# Substitutions in a minibinder against an HD domain protein

The target was an HD domain protein from the Terrabacteria group, possibly one domain of a larger chain: MKNGSNTMKEENTYRQTIPSSTTGRYTALTRKAMRICYAAHEGQMDKSGVPYVFHPIHLAEQMETEEEICTALLHDVVEDTKWTLKELEAEGFPTGVLEAVRLLTREKDVPYMAYIERLSGNQIARKVKLADLEHNSDLTRLIEVTERDLRRQEKYFLAKEFLLRQEDT

The starting design was a 78-residue helical minibinder: GKRAKKRMVELINKALEIAREASSDEEAVRRMKEVMKEFTPEEVARVLRRLGIDASNPKAVEELAKKLRKFLAVVEGE

This is the structural model for those sequences.
Amino acid sequence: MKNGSNTMKEENTYRQTIPSSTTGRYTALTRKAMRICYAAHEGQMDKSGVPYVFHPIHLAEQMETEEEICTALLHDVVEDTKWTLKELEAEGFPTGVLEAVRLLTREKDVPYMAYIERLSGNQIARKVKLADLEHNSDLTRLIEVTERDLRRQEKYFLAKEFLLRQEDT
Amino acid sequence: GKRAKKRMVELINKALEIAREASSDEEAVRRMKEVMKEFTPEEVARVLRRLGIDASNPKAVEELAKKLRKFLAVVEGE
């Protein structure tokens, strides 16, 4: 068994100085985000029957900072579950995480590219969405590729291009 | 199809149960490799890729075991 935070004693015996990328992954806050992610998505499956929770976990593994990791873990919690931003705030997530999750939550009737444009100005939301688009565009993950899946690829490609161009300008 | 989806769910559930029960990464890897003999290489690779693991990596099963055990320790262990 490997636990990023083995005991409270180990975490308390060294001062939290400058977290390395490894230390930043296993903070009290990222562990809280992971528990919420797991509980919120319980019973949800992706199209291939894999527990949905492994999608946000995969995104979090590609992130570098505590706030990026928390945002990746929580990015669909408001959109796909009964959790609200107010509840996430009450759990103690900082404003940077809450704002990025808000931007990543697509509101009903918002055109997709307008949603992408809105989130593009937030560095955390942009980074998480790019990883999200890459993961969702990997057709090798699907048991069966449908025409709807192929049309979705065009949308993902346009969104990725838009987000990458924003970085260059 | 539906059979392929059922096979993926079966493998994932067995891997999760092993990760939950095993007392070490080494035990989990051994048990996961044994279960994987019941599946084709393509079925195993599909599950690995779905979980974000490079199926061509010779240490892919070790990565799977560590990932699942760490995940379960956080969400079930407190």

The site combined nonpolar helix surfaces with more polar loops. On binder helix 4, F71 lay among target M34, Y38, V53, F54 and I57, with binder V74 and V75 alongside. Helix 1 ran along the target loop containing S48, G49 and P51, while R50 on helix 3 formed a salt bridge with target D46.

All structures and binding changes described here were computed, and none was checked by experiment. Each mutant was built from and compared with the working design, the best one at that point.

## V75→L

V75→L, on helix 4, was predicted to diminish binding sharply. The valine had rested against target M34 and Y38, and the mutant could not be placed reliably on the target. Leucine is also nonpolar, so its longer, differently branched shape was the likely difficulty.

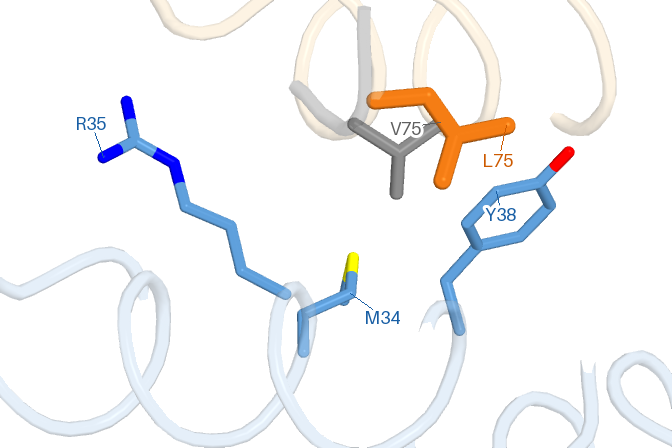
V75→L near target M34, R35 and Y38, with the old side chain gray, the new one orange and target residues blue. Each close-up shows one of several predicted models, with close polar atoms joined by dashes; the discussion ignores those that don't recur across predictions.

## R69→N

Predicted binding diminished with R69→N. This helix 4 arginine had no lasting target contact, and the mutant's placement was uncertain, so contacts offered no explanation. Asparagine's low helix propensity may have contributed.

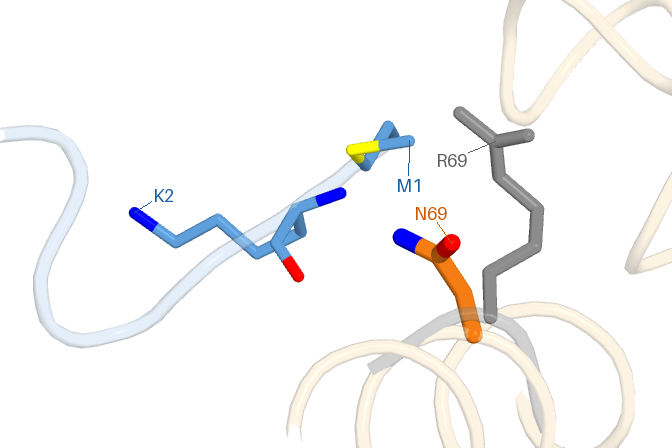
R69→N laid onto the earlier design's pose, with target M1 and K2.

## D25→P

Helix 2's D25→P was predicted to diminish binding greatly. The aspartate had not engaged the target consistently, yet no dependable complex emerged for the mutant. Proline restricts the backbone and might have disturbed the binder's own structure.

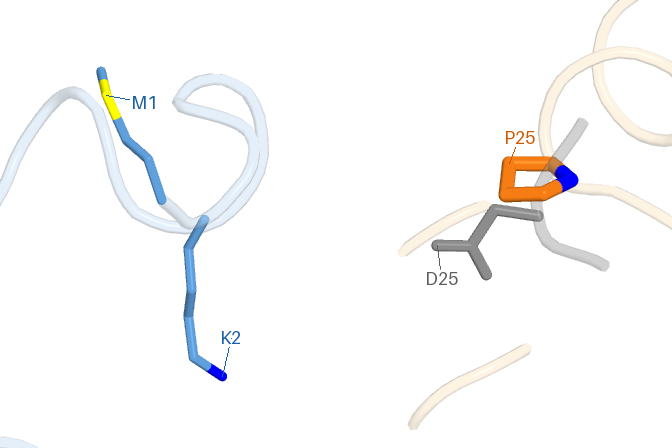
D25→P with target M1 and K2.

## V9→A

V9→A, on helix 1, was predicted to boost binding, and this mutant replaced the start as the working design. Valine had pressed against target G49, whereas alanine only grazed it. Elsewhere, binder K67 lost its packing against target E61 but kept the salt bridge. A smaller, helix-favoring residue perhaps let helix 1 sit more comfortably beside the loop.

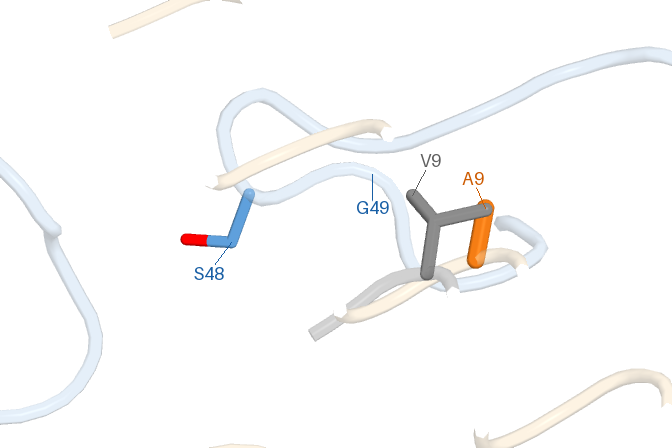
V9→A beside target S48 and G49.

## K5→R

K5→R left predicted binding essentially unchanged and was not kept. On helix 1, arginine retained lysine's contacts with target K47, S48 and G49, reached I143 and hydrogen-bonded to the K47 backbone. Binder E76 gained a hydrogen bond to target Y38, while binder R50 lost contact with target S48. Exposed hydrogen bonds compete with water, which may explain why these added little.

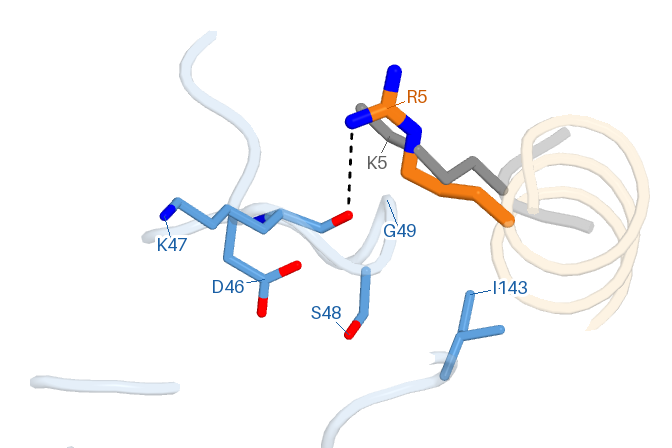
K5→R with target D46, K47, S48, G49 and I143.

## F71→A

With F71→A, predicted binding diminished steeply. The ring had reached from helix 4 to target M34, Y38, V53, F54 and I57, and the alanine mutant had no trustworthy placement. Removing the ring probably left the center of this hydrophobic patch unfilled.

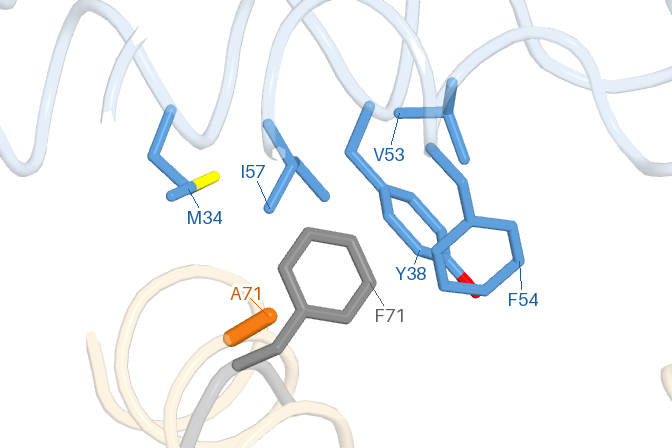
F71→A among target M34, Y38, V53, F54 and I57.

## V74→D

V74→D was predicted to diminish binding severely. This helix 4 valine had touched target Y26, R31 and M34, with a backbone hydrogen bond to R35. The mutant's bound position was uncertain. Despite the nearby target arginines, partly burying a carboxylate in place of a compact nonpolar group was probably costly.

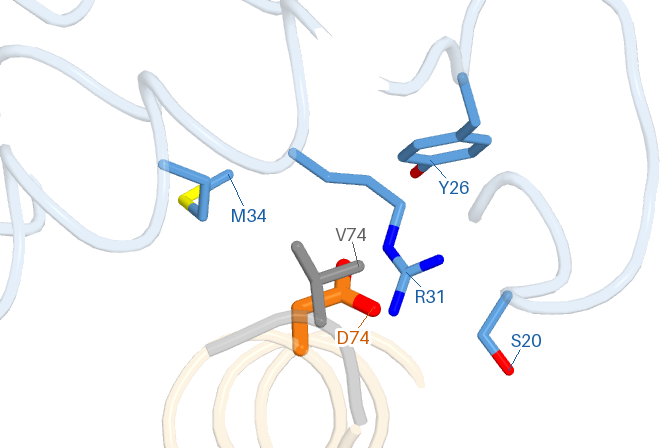
V74→D near target Y26, R31 and M34.

## L16→F

On helix 1, L16→F diminished predicted binding. Leucine had only brushed target F54; phenylalanine lay against it, and binder K5 gained contact with target I143. These gains did not explain the loss, although the ring may have fitted poorly within the binder.

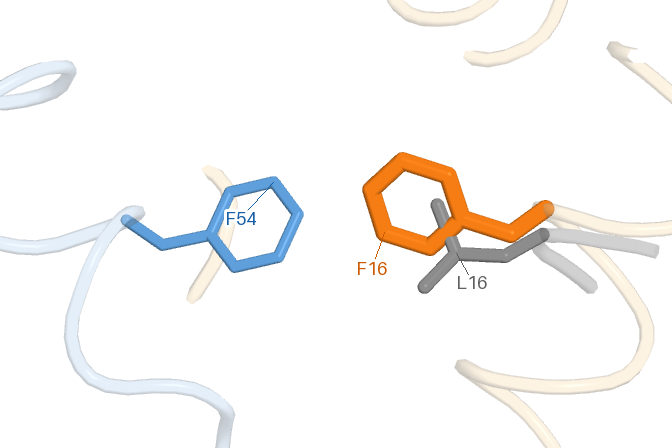
L16→F beside target F54.

## K67→E

The charge reversal K67→E, on helix 4, was predicted to diminish binding. Lysine had formed a salt bridge with target E61. Glutamate paired with target R25 instead but remained near E61, which probably repelled it. Binder E76 gained a hydrogen bond to target Y38, but binder F71 parted from target F54, and binder R50 lost its contact with target S48 and its hydrogen bond to the R141 backbone.

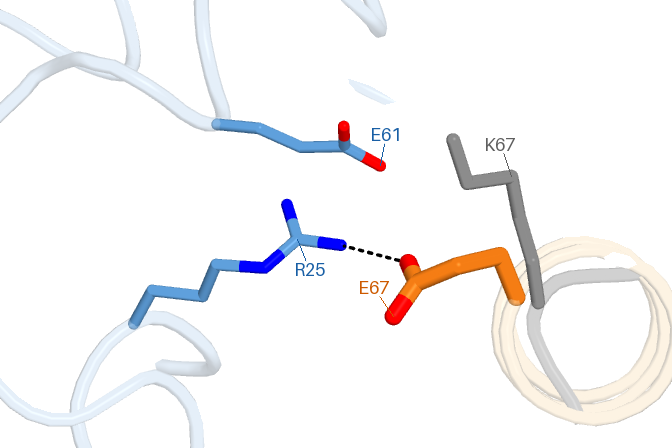
K67→E with target R25 and E61.

## G52→T

G52→T, in a binder loop, diminished computed binding. Glycine had skimmed target H58, and threonine made fuller contact with it. The cost may instead have lain in the backbone, since glycine allows turns that a β-branched residue adopts poorly.

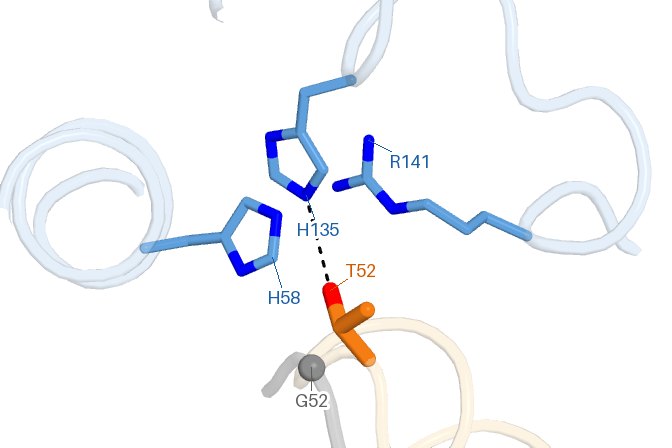
G52→T near target H58, H135 and R141.

## V74→Y

The V74→Y substitution was predicted to diminish binding. Tyrosine kept valine's contacts with target Y26, R31 and M34 and added hydrogen bonds to T30 and R31, but the backbone bond to R35 disappeared. Binder E76 gained a hydrogen bond to target Y38, and binder R50 lost touch with target S48. The new bonds apparently did not repay the cost of accommodating a large ring.

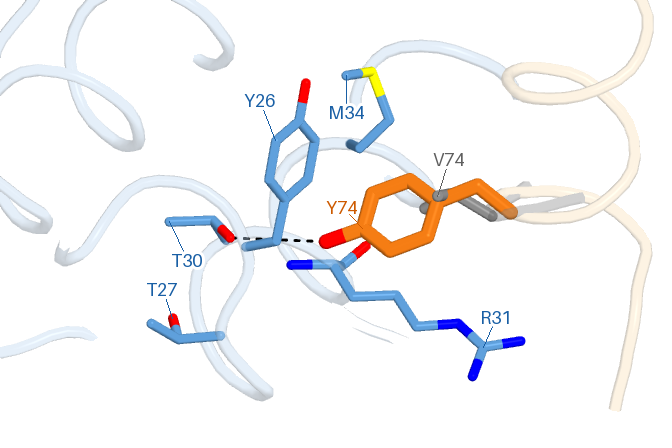
V74→Y among target Y26, T30, R31 and M34.

## K70→I

K70→I, on helix 4, was predicted to boost binding and joined V9→A in the working design. Both side chains lay against target Y26, but isoleucine's particular nonpolar shape may have suited the ring better. Binder L16 also settled onto target F54, although binder M8 lost target I143, and binder R50 lost its contact with target S48 and its bond to the R141 backbone.

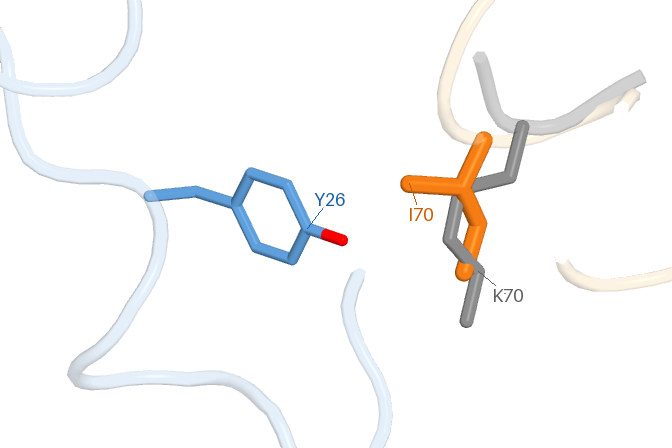
K70→I beside target Y26.

## I70→L

Exchanging isomers with I70→L diminished predicted binding, so isoleucine stayed. Leucine still met target Y26 and also reached T22. Because the two residues are similarly hydrophobic, the position of the branch seemed to matter here.

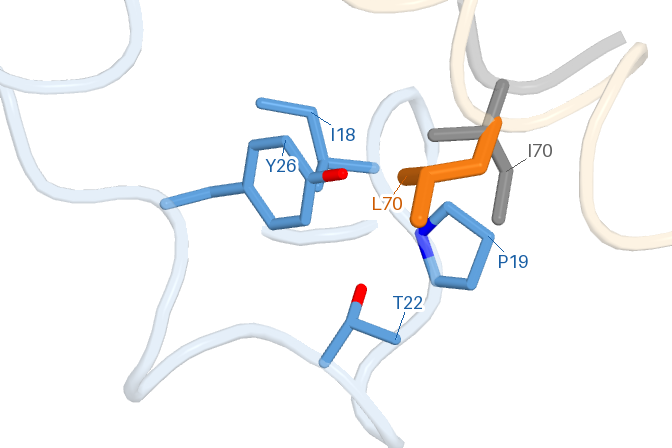
I70→L with target I18, P19, T22 and Y26.

## R20→M

R20→M, on helix 1, was predicted to diminish binding by a wide margin. Arginine had made only glancing contact with target Y38, and methionine found no steady partner. The binder shifted: its L16 left target F54 and its V75 left target M34, while its M8 regained target I143. Arginine may have helped maintain the binding geometry indirectly.

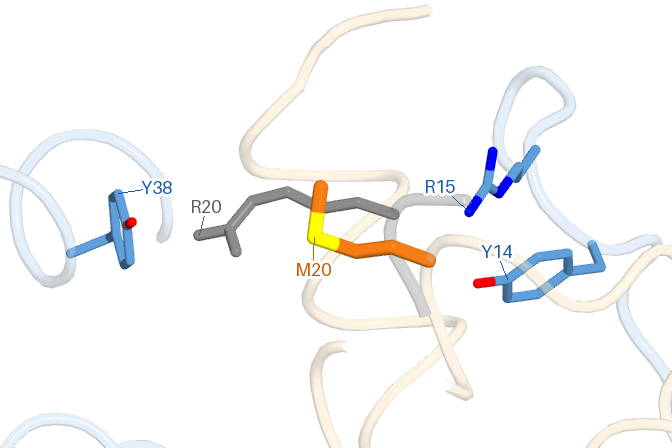
R20→M with target Y14, R15 and Y38.

## V74→W

V74→W strongly diminished modelled binding. Tryptophan kept valine's contacts with target Y26, R31 and M34 and added target T30 and L73, but lost the backbone bond to R35. Binder D25 and R69 picked up target Y14, and the backbone of binder G77 bonded to target R31. Together with the aspartate and tyrosine mutants, this suggested a position suited to a small nonpolar side chain.

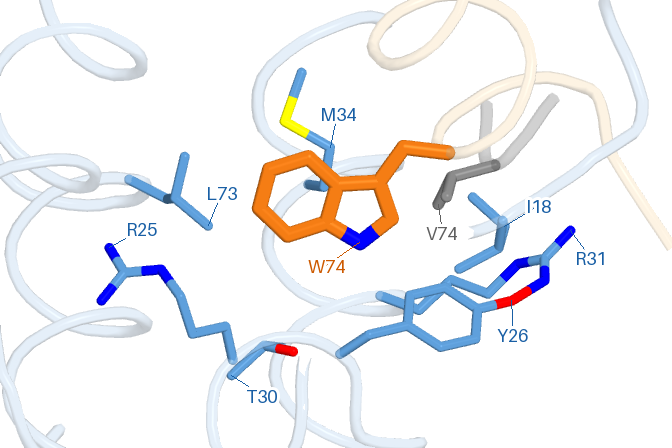
V74→W among target Y26, T30, R31, M34 and L73.

## M8→H

M8→H, on helix 1, was predicted to boost binding and entered the working design. Methionine had simply leaned on target S48. Histidine hydrogen-bonded to the S48 backbone and rested against target I143. Its ring plausibly suited this spot by serving both a polar backbone group and a nonpolar neighbor.

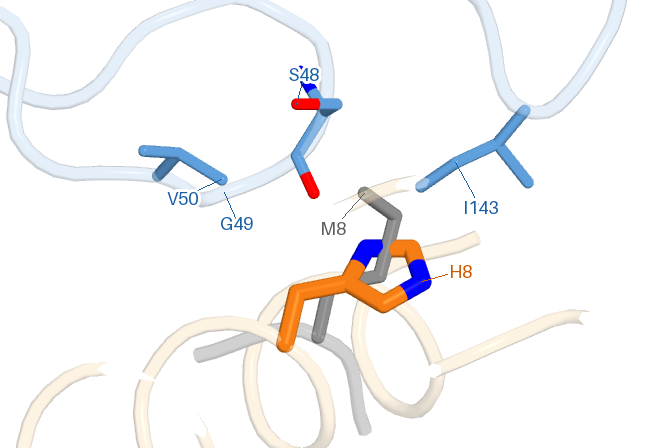
M8→H near target S48, G49, V50 and I143.

## A4→V

Predicted binding held about level with A4→V, and alanine was retained. Either helix 1 residue touched target I143, so the added bulk found no new partner. Elsewhere, binder V74 lost its backbone hydrogen bond to target R35.

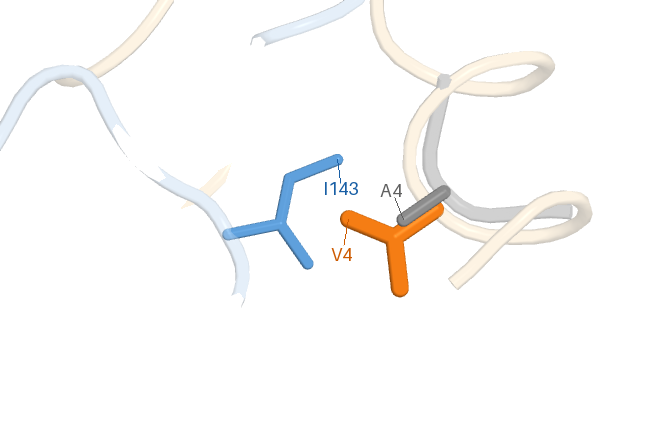
A4→V beside target I143.

## The final design: M8→H + V9→A + K70→I

The best design carried M8→H + V9→A + K70→I, which together were predicted to boost binding greatly over the start. Its interface was modelled with confidence.

Final sequence: GKRAKKRHAELINKALEIAREASSDEEAVRRMKEVMKEFTPEEVARVLRRLGIDASNPKAVEELAKKLRIFLAVVEGE

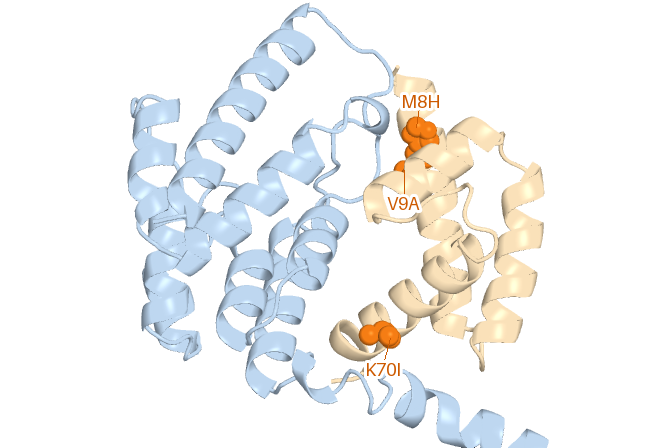
The final complex, with the target pale blue, the binder pale orange and the side chains changed by M8→H + V9→A + K70→I as orange spheres.

## What this target wanted from a binder

The predictions favored a closely fitted nonpolar face on binder helix 4. It had aromatic F71 in the patch around target Y38, V53, F54 and I57, compact valines at 74 and 75 beside target M34, and isoleucine at 70 against target Y26. Binder I12, L16, L51 and L68 surrounded target F54, though of these only L16 was varied.

Along the target's S48–G49 loop, they favored a small residue at binder position 9 and a hydrogen-bonding histidine at 8. A positive charge was preferred at binder position 67, opposite target E61. Binder R49 and R50 formed salt bridges with target D138 and D46, respectively, but their contributions were not tested.

The predictions argued against removing the ring at binder position 71, enlarging 16, 74 or 75, and placing a negative charge at 67 or 74. They also favored keeping binder R20, D25, G52 and R69, although these had little or no target contact. Added contacts alone were a poor guide to predicted binding, and side-chain shape appeared to count for more.